Side-chain changes in a nanobody designed against Arcicella glyoxalase

The target is a glyoxalase from Arcicella.

Target sequence: MNRETDIKNIRPILTFEIEAEGELEKFQNEVLRPILKLQHELLKQIFKTYCDKRKGTFYKLSDKDKLIYIDQAVRKDMKFKHYLEGIITGVFTLEEYQNFLKNEEELTKRMVNLLVQRLQSGV

Starting nanobody, numbered sequentially along the chain: QLQLQESGPGLVKPSETLSLTCTVSGGSVSDSDYYWGWIRQPPGKGLEWIGHIIGAVIPLYNPSLENRVTISVDTSKNQFSLKLSSVTAADTAVYYCARADFKEPDAELGEGWYRGQGTLVTVSS

This is the structural model for those sequences.
């Protein structure tokens, strides 16, 4: 088993009409978005479990309030945020992790933004 | 038939605020099924997502621009707007307002968006 090759092989290949301009956009489009797509069904189940452990309050909300709930859960519940970040970073190659660290603060913001948007797409 | 129309000044001086408005017809800016946002294309370069708002409530901005960008909605006029502060020559671009179905998980950040015709904004002394 070669982790680097196997990790790359399980990820979907995405094509974009918007060409990446610069290192951060390239990392987002070539690493973060494919991994988010790979993890899509797992992320849905994780969020369902998150909501179920909190008395299912989410399910009773309007669609608008569901979007707000997701945004707050991912951004403000630090334990949940770090859990989700681990789901994504755990699928990086070692080289990708080193590249991530070069711009960690901004790439973390991009990762969190994509996580929020992906979970909101289920509403 | 959905129609998006950009309007605003085509010339902005450096350090000032670029301000654009998108007028929506054939749809509603408060429709929670859609992202409403802004994309730009600098001369000779690819498209860059600026930001969007979902359901007139939740703004999300390109982190590279977030300190200078505000997107707002005027539901009474069925419009949404862009303000980009402290502009430089690097902000010269064709600016598009756009809409995307947020329920498509791969449509975030400007991919596959329905765009207006675009408006050139030049930043120049």
């Amino acid at each position: 088993m070669n982790r680097e090759t196997d990790i790359k092989n399980i990820r979907p290949i995405l094509t974009f009409e918007i060409e990446a301009e610069g290192e951060l956009e390239k990392f987002q489009n070539e690493v973060l978005r494919p991994i988010l797509k790979l993890q899509h069904e797992l992320l849905k189940q994780i969020f369902k479990t998150y909501c179920d452990k909190r008395k299912g309050t989410f399910y009773k909300l309007s669609d608008k309030d569901k979007l707000i709930y997701i945004d707050q859960a991912v951004r403000k519940d630090m334990k949940f945020k770090h859990y989700l970040e681990g789901i994504i970073t755990g699928v990086f190659t070692l080289e990708e992790y080193q590249n991530f660290l070069k711009n960690e603060e901004e790439l973390t913001k991009r990762m969190v933004n994509l996580l929020v948007q992906r979970l909101q797409s289920g509403v | 038939q959905l129609q998006l129309q950009e309007s605003g000044p085509g010339l902005v001086k450096p350090s000032e605020t670029l301000s654009l408005t998108c007028t929506v017809s054939g749809g509603s800016v408060s429709d929670s099924d859609y992202y409403w946002g802004w994309i730009r294309q600098p001369p000779g370069k690819g498209l860059e997502w600026i930001g969007h708002i979902i359901g007139a409530v939740i703004p999300l901005y390109n982190p590279s621009l977030e300190n200078r960008v505000t997107i707002s909605v005027d539901t009474s006029k069925n419009q949404f707007s862009l303000k980009l502060s402290s502009v430089t020559a690097a902000d010269t671009a064709v600016y598009y307002c756009a809409r995307a179905d947020f329920k498509e998980p791969d449509a975030e950040l400007g991919e596959g968006w329905y765009r207006g015709q675009g408006t050139l904004v030049t930043v120049s002394s």

Nothing here is measured: all structures and effects on binding are computed predictions.

In the first round, the binder bearing Leu109Asp is predicted to bind far less strongly than the starting design. Leu109, in the binder's CDR3 loop, only grazes target Arg33 and Gln117, yet with aspartate no reliable binding pose emerges. A short, charged side chain may be costly to shield from water here, even with an arginine nearby.

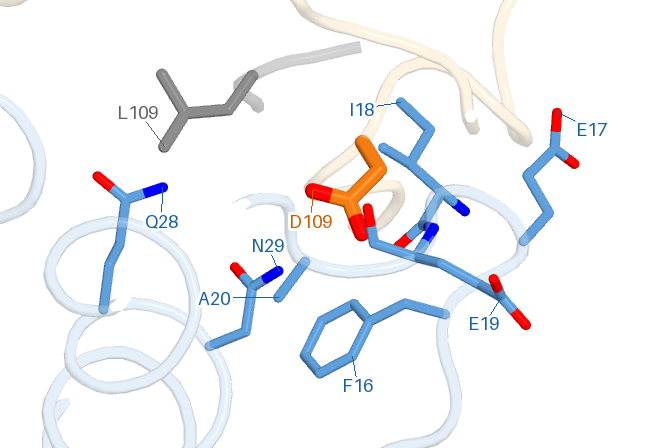
Leu109Asp laid onto the earlier pose, with the old side chain gray, the new one orange, and target residues including Phe16, Glu17, Gln28 and Asn29 blue. Throughout, dashed lines are the polar contacts of just the one model drawn; the text goes by what most predictions agree on, which may be fewer bonds.

For the Leu109Ile variant, predicted affinity declines. Leucine's light contacts with target Arg33 and Gln117 again give way to an uncertain pose, though the penalty is smaller than for aspartate. Isoleucine is also hydrophobic but branches closer to the backbone, which suggests that shape matters as well as polarity. Leu109 stays.

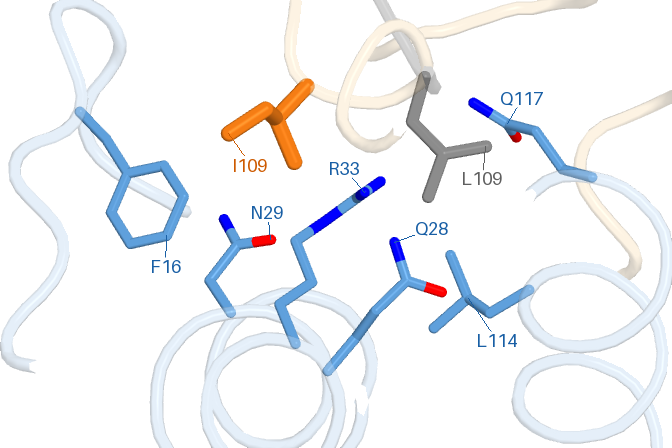
Leu109Ile among target Phe16, Gln28, Asn29, Arg33, Leu114 and Gln117.

What Pro105Asp does to modelled binding is reduce it sharply. This CDR3 proline rests against target Arg118 and Ser121, whereas the variant cannot be placed with confidence. Aspartate could in principle pair with the arginine, but that apparently does not make up for losing a ring that supplies nonpolar surface and restrains the backbone.

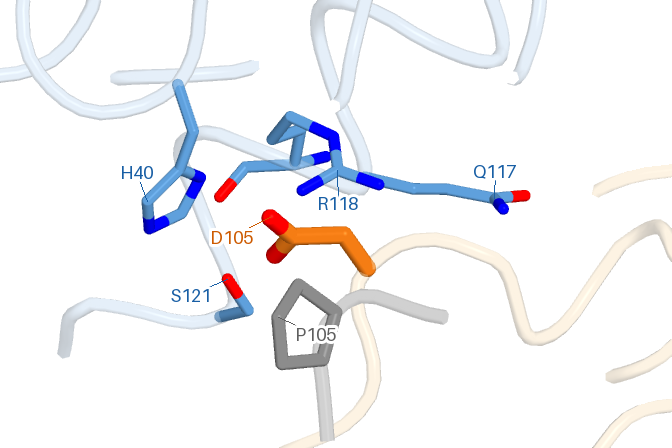
Pro105Asp laid onto the earlier pose, beside target His40, Gln117, Arg118 and Ser121.

Against the working design, still the starting sequence, Pro105Ala is predicted to be weaker. No dependable pose shows what replaces proline's packing against target Arg118 and Ser121. Alanine costs less than aspartate, perhaps because it preserves some nonpolar character, although it cannot stiffen the loop as proline does.

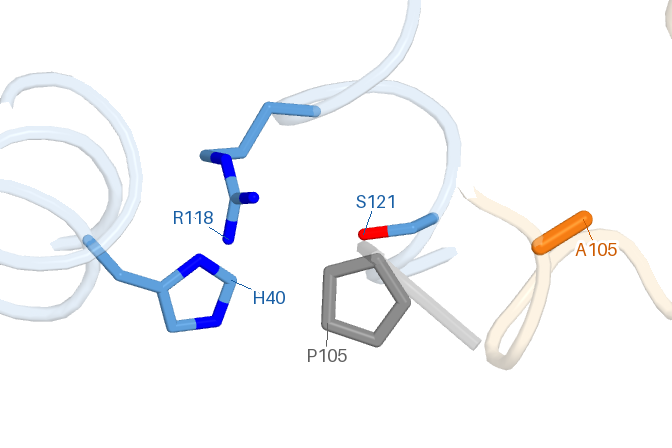
Pro105Ala laid onto the earlier pose, beside target His40, Arg118 and Ser121.

In the next round, Ala107Pro lowers predicted binding. Ala107 in CDR3 has no lasting contact with the target and the variant's pose is uncertain, so contacts do not explain the loss. Proline restricts backbone angles and removes an amide hydrogen, either of which could disturb the loop at this point.

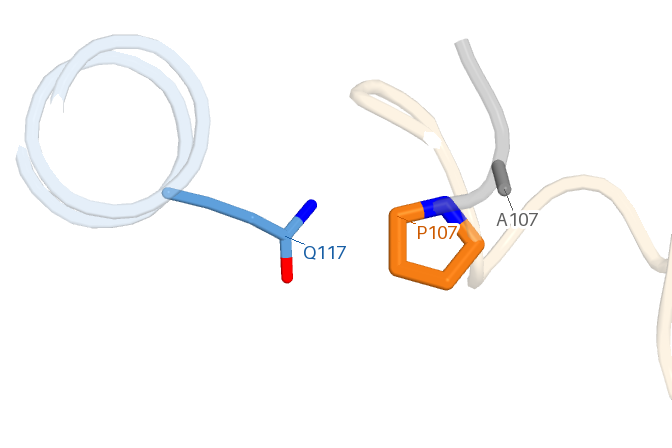
Ala107Pro with target Gln117.

Bearing Ile54Leu, the binder is predicted to hold the target more strongly. Both isomers of this CDR2 residue lie against target Leu67, so the gain involves no new partner. Moving the branch one carbon outward may let the two hydrophobic side chains fit more comfortably. Leu54 enters the working design.

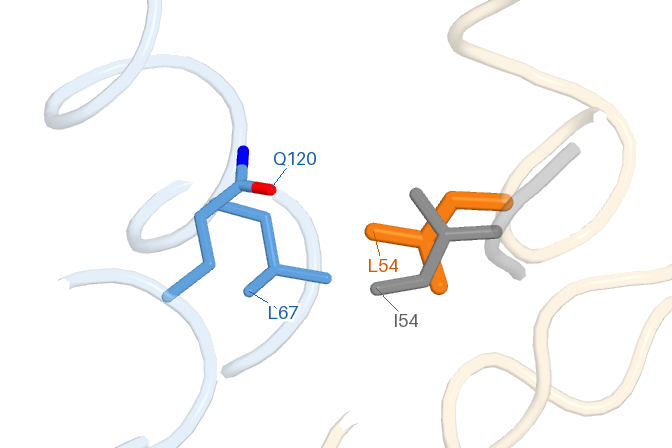
Ile54Leu next to target Leu67 and Gln120.

For the Tyr61Asp variant, computed affinity falls steeply. Tyr61 in CDR2 only brushes target Asn113, and with aspartate the complex has no trustworthy arrangement. So light a contact hardly accounts for the effect. The aromatic ring may instead support the nanobody's own structure beneath the binding surface, and it is retained.

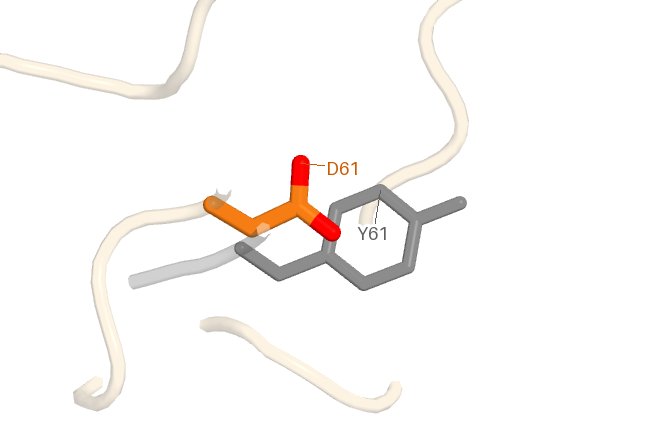
Tyr61Asp, with no target residue near enough to be drawn.

The predicted effect of Pro105Ser, relative to the working design, is to reduce binding greatly. In the current model, binder Pro105 leans on target His40 and forms a hydrogen bond from its backbone to Arg118, while the serine variant yields no convincing pose. Both polar replacements fare worse than alanine, consistent with a preference for a compact, nonpolar ring.

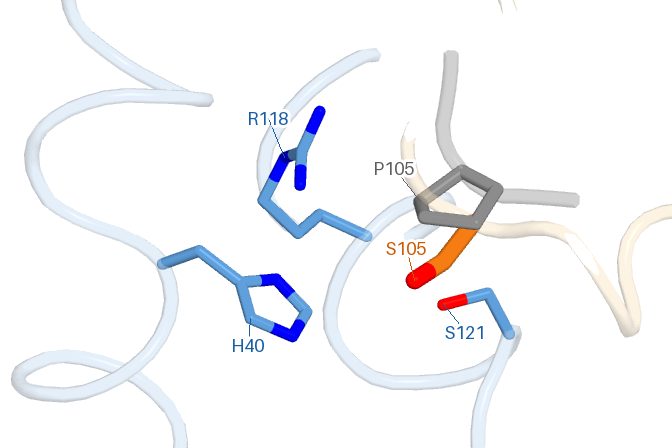
Pro105Ser near target His40, Arg118 and Ser121.

Compared with the working design, Glu108Asp is roughly equivalent in predicted binding. The shorter CDR3 side chain keeps the salt bridge to target Arg33 but no longer packs against it. Binder Pro105 also loses its contacts with target His40 and Arg118, and binder Asp106 its salt bridge to target Lys37. These interactions seem to add little on balance, and the change is not carried forward.

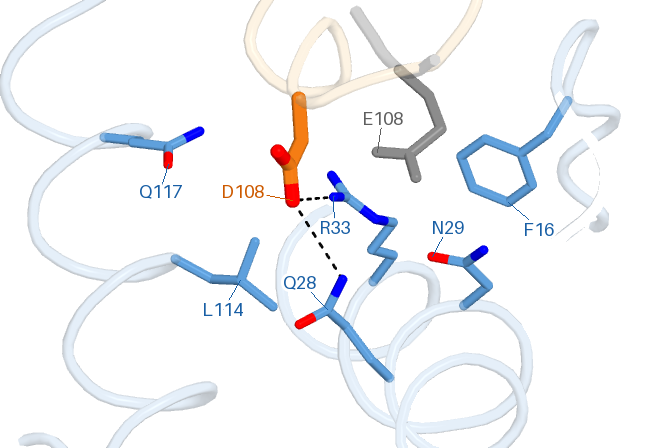
Glu108Asp among target residues including Phe16, Asn29 and Arg33.

Here Gly112Ser keeps modelled binding about steady. Neither glycine nor serine at this CDR3 position touches the target consistently, and the loop seems able to accept a small side chain. The backbone hydrogen bond from binder Pro105 to target Arg118 again disappears without evident cost. The working design keeps glycine.

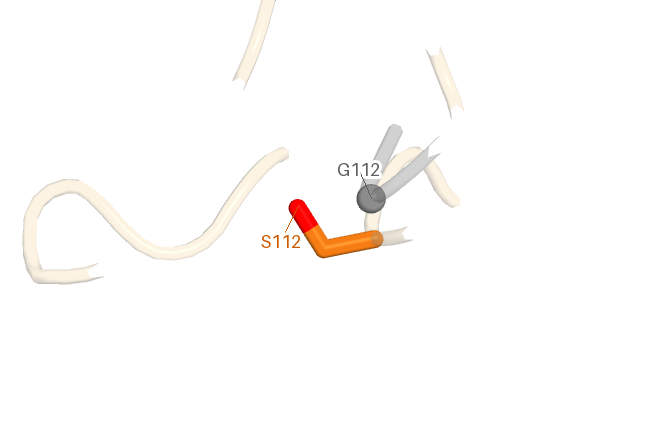
Gly112Ser, with no target residue within drawing range.

With Gly110Met, the binder is expected to bind with essentially unchanged strength. The CDR3 glycine skims target Glu17 and Ile18. Methionine settles against Ile18, and binder Glu111 gains a hydrogen bond to that residue's backbone. The cost of ordering a long, flexible side chain may cancel these additions, and the change is set aside.

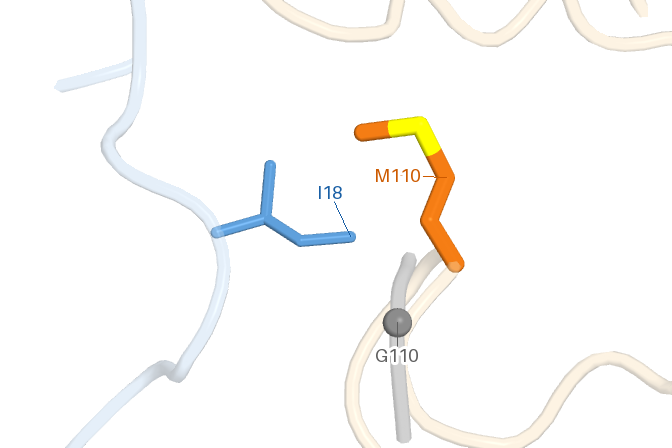
Gly110Met beside target Ile18.

For the Leu60Phe variant, predicted affinity improves. Leucine at this CDR2 position touches target Asn113 and Gln117, and phenylalanine keeps both while reaching Val116. The broad ring plausibly covers this face of the target helix more fully. Shifts elsewhere may also count: binder Tyr35 gains a hydrogen bond to target Gln117, and binder Glu48 no longer sits close to the like charge of target Glu25, although binder Pro105 leaves target His40. Phe60 joins Leu54 in the working design.

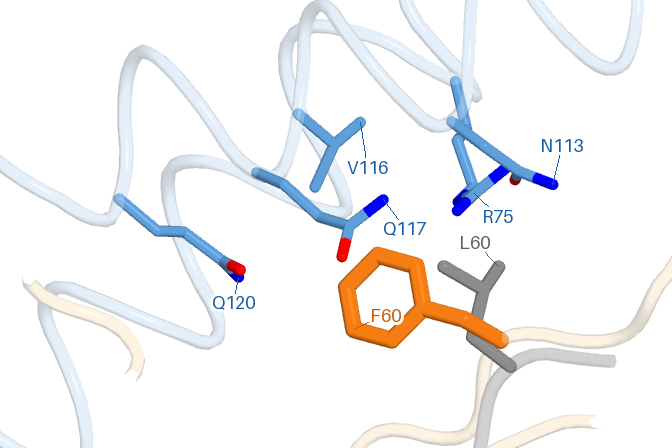
Leu60Phe with target Arg75, Asn113, Val116, Gln117 and Gln120.

What Leu54Trp does to computed binding is cut it severely. Leucine sits against target Leu67, but tryptophan leaves the binder without a well-defined pose. Together with the preference for leucine over isoleucine, this suggests a closely fitted site with too little room for an indole ring. Leu54 remains.

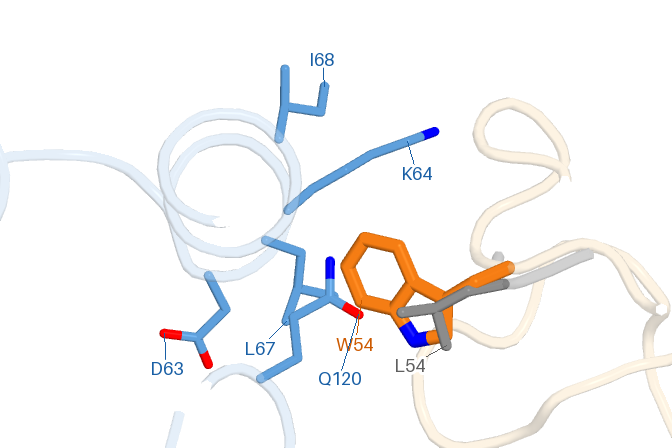
Leu54Trp laid onto the earlier pose, among target Asp63, Lys64, Leu67, Ile68 and Gln120.

Set against the working design, Phe102Arg is predicted to be far stronger. The CDR3 phenylalanine contacts target Leu67, Gln120 and Ser121. Arginine preserves the packing with Leu67 and Gln120 and adds hydrogen bonds to the backbone of Gln120 and Val123. Its hydrocarbon stem probably stands in for the ring, while its guanidinium group suits the exposed backbone oxygens where the target helix ends.

The gain comes despite losses elsewhere. Binder Tyr35 gives up its hydrogen bond to target Gln117, binder Asp106 its salt bridge to target Lys37, and binder Glu108 its packing against target Arg33. Binder Glu48 is also close to target Glu25 again. Arg102 is carried forward.

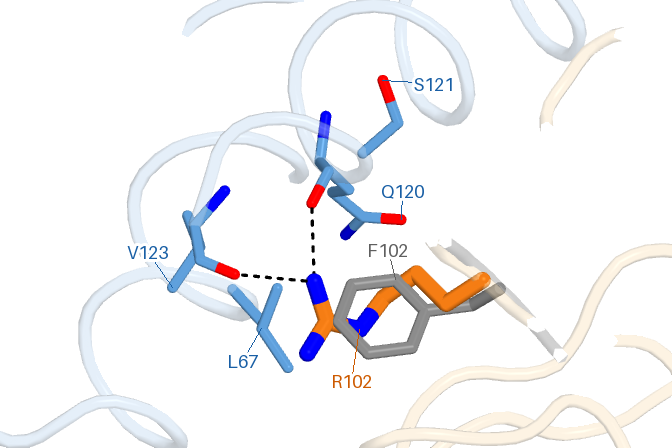
Phe102Arg alongside target Leu67, Gln120, Ser121 and Val123.

In this round, Gly55Asp leaves predicted binding about level. The CDR2 glycine scarcely reaches target Lys64, whereas aspartate lies against it and forms a salt bridge. Binder Tyr35 gains a hydrogen bond to target Gln120, and binder Glu48 moves clear of target Glu25. The new ion pair may only repay the cost of taking water from its charges. Gly55 is kept.

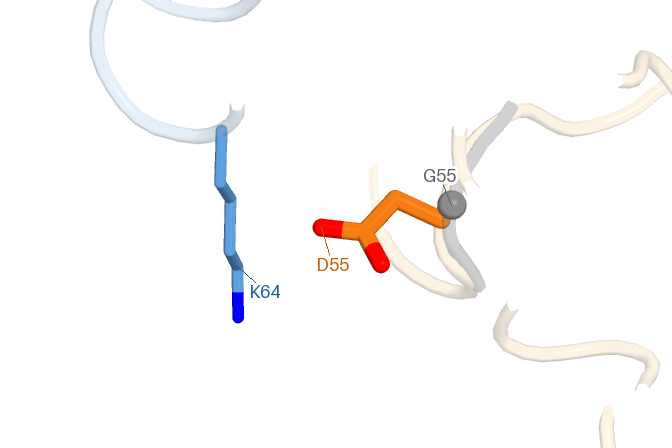
Gly55Asp next to target Lys64.

Bearing Phe60Tyr, the binder is modelled as binding less strongly. Phenylalanine covers target Asn113, Val116 and Gln117. Tyrosine keeps only Val116 of these, meets Arg75, and forms hydrogen bonds to Asp71 and Gln120. Meanwhile, the hydrogen bonds from binder His52 to target Gln117 and from the binder's Tyr61 backbone to target Asn113 vanish, as does the packing of binder Ile58 against target Leu67. Satisfying the hydroxyl appears to shift the ring and unsettle its neighbors, so Phe60 stays.

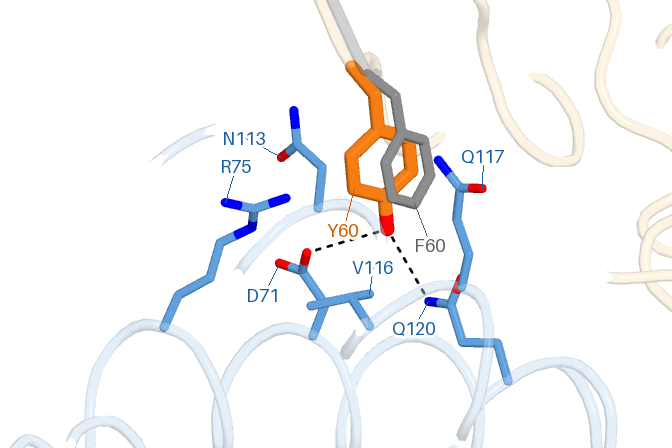
Phe60Tyr among target Asp71, Arg75, Asn113, Val116, Gln117 and Gln120.

For the Tyr35Phe variant, predicted affinity holds roughly steady. Either ring at this CDR1 position rests on target Gln117, suggesting that the hydroxyl is dispensable. Binder Val57 gains contact with target Ile68, while the backbone hydrogen bond from binder Gly46 to target Glu21 is lost, along with the close approach of binder Glu48 to target Glu25. The change is not adopted.

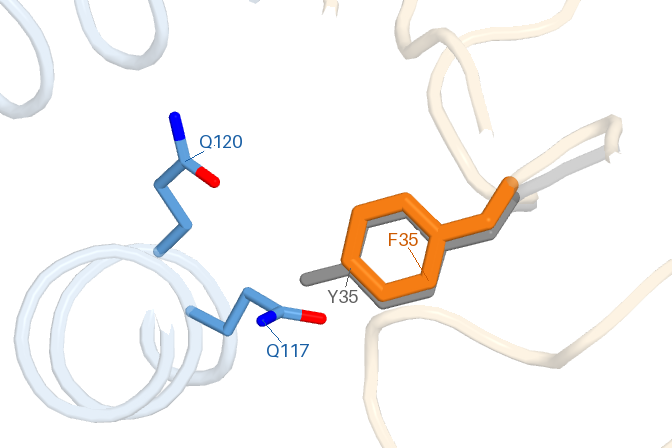
Tyr35Phe beside target Gln117 and Gln120.

The best design overall is Ile54Leu + Leu60Phe + Phe102Arg. It is predicted to bind far more strongly than the starting nanobody, through a confidently modelled interface.

Its sequence: QLQLQESGPGLVKPSETLSLTCTVSGGSVSDSDYYWGWIRQPPGKGLEWIGHILGAVIPFYNPSLENRVTISVDTSKNQFSLKLSSVTAADTAVYYCARADRKEPDAELGEGWYRGQGTLVTVSS

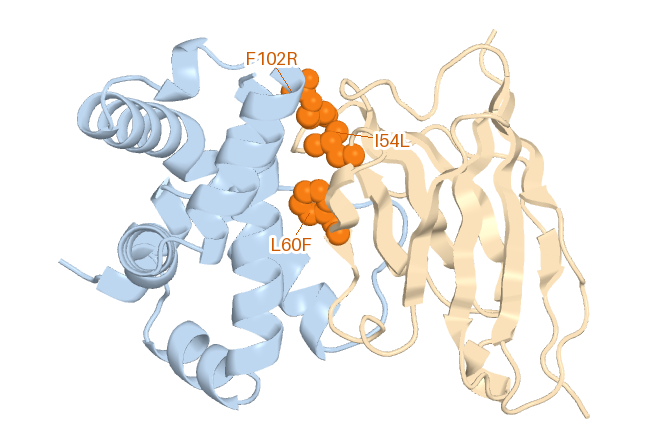
The whole final complex, with the target pale blue, the binder pale orange, and the side chains from Ile54Leu + Leu60Phe + Phe102Arg as orange spheres.

Against this target, the predictions favor a CDR2 with well-fitted hydrophobic side chains: leucine at 54 against target Leu67, and phenylalanine at 60 across target Asn113, Val116 and Gln117. In CDR3 they favor arginine at 102, which combines packing with hydrogen bonds to the target backbone at Gln120 and Val123, and proline at 105 against target Arg118 and Ser121. They also favor keeping binder Tyr61, Ala107 and Leu109, which matter more than their sparse contacts suggest.

Other parts of the modelled interface are never varied, so their individual worth is unknown. Binder His52 forms a hydrogen bond to target Gln117, binder Ile58 lies against target Leu67, Ile68 and Asp71, and binder Asp106 pairs with target Arg118. In the binder's framework, Leu47 meets target Ile18, while Asn62, Pro63, Ser64 and Glu66 engage the target patch of Glu106, Lys109 and Arg110.

The predictions disfavor tryptophan at binder position 54, tyrosine at 60, aspartate at 61 or 109, isoleucine at 109, proline at 107, and every replacement tried for Pro105, especially the polar ones. Extra contacts from positions 55 and 110 bring no clear benefit. A new polar interaction appears most useful where, as at 102, it preserves most of the packing already in place.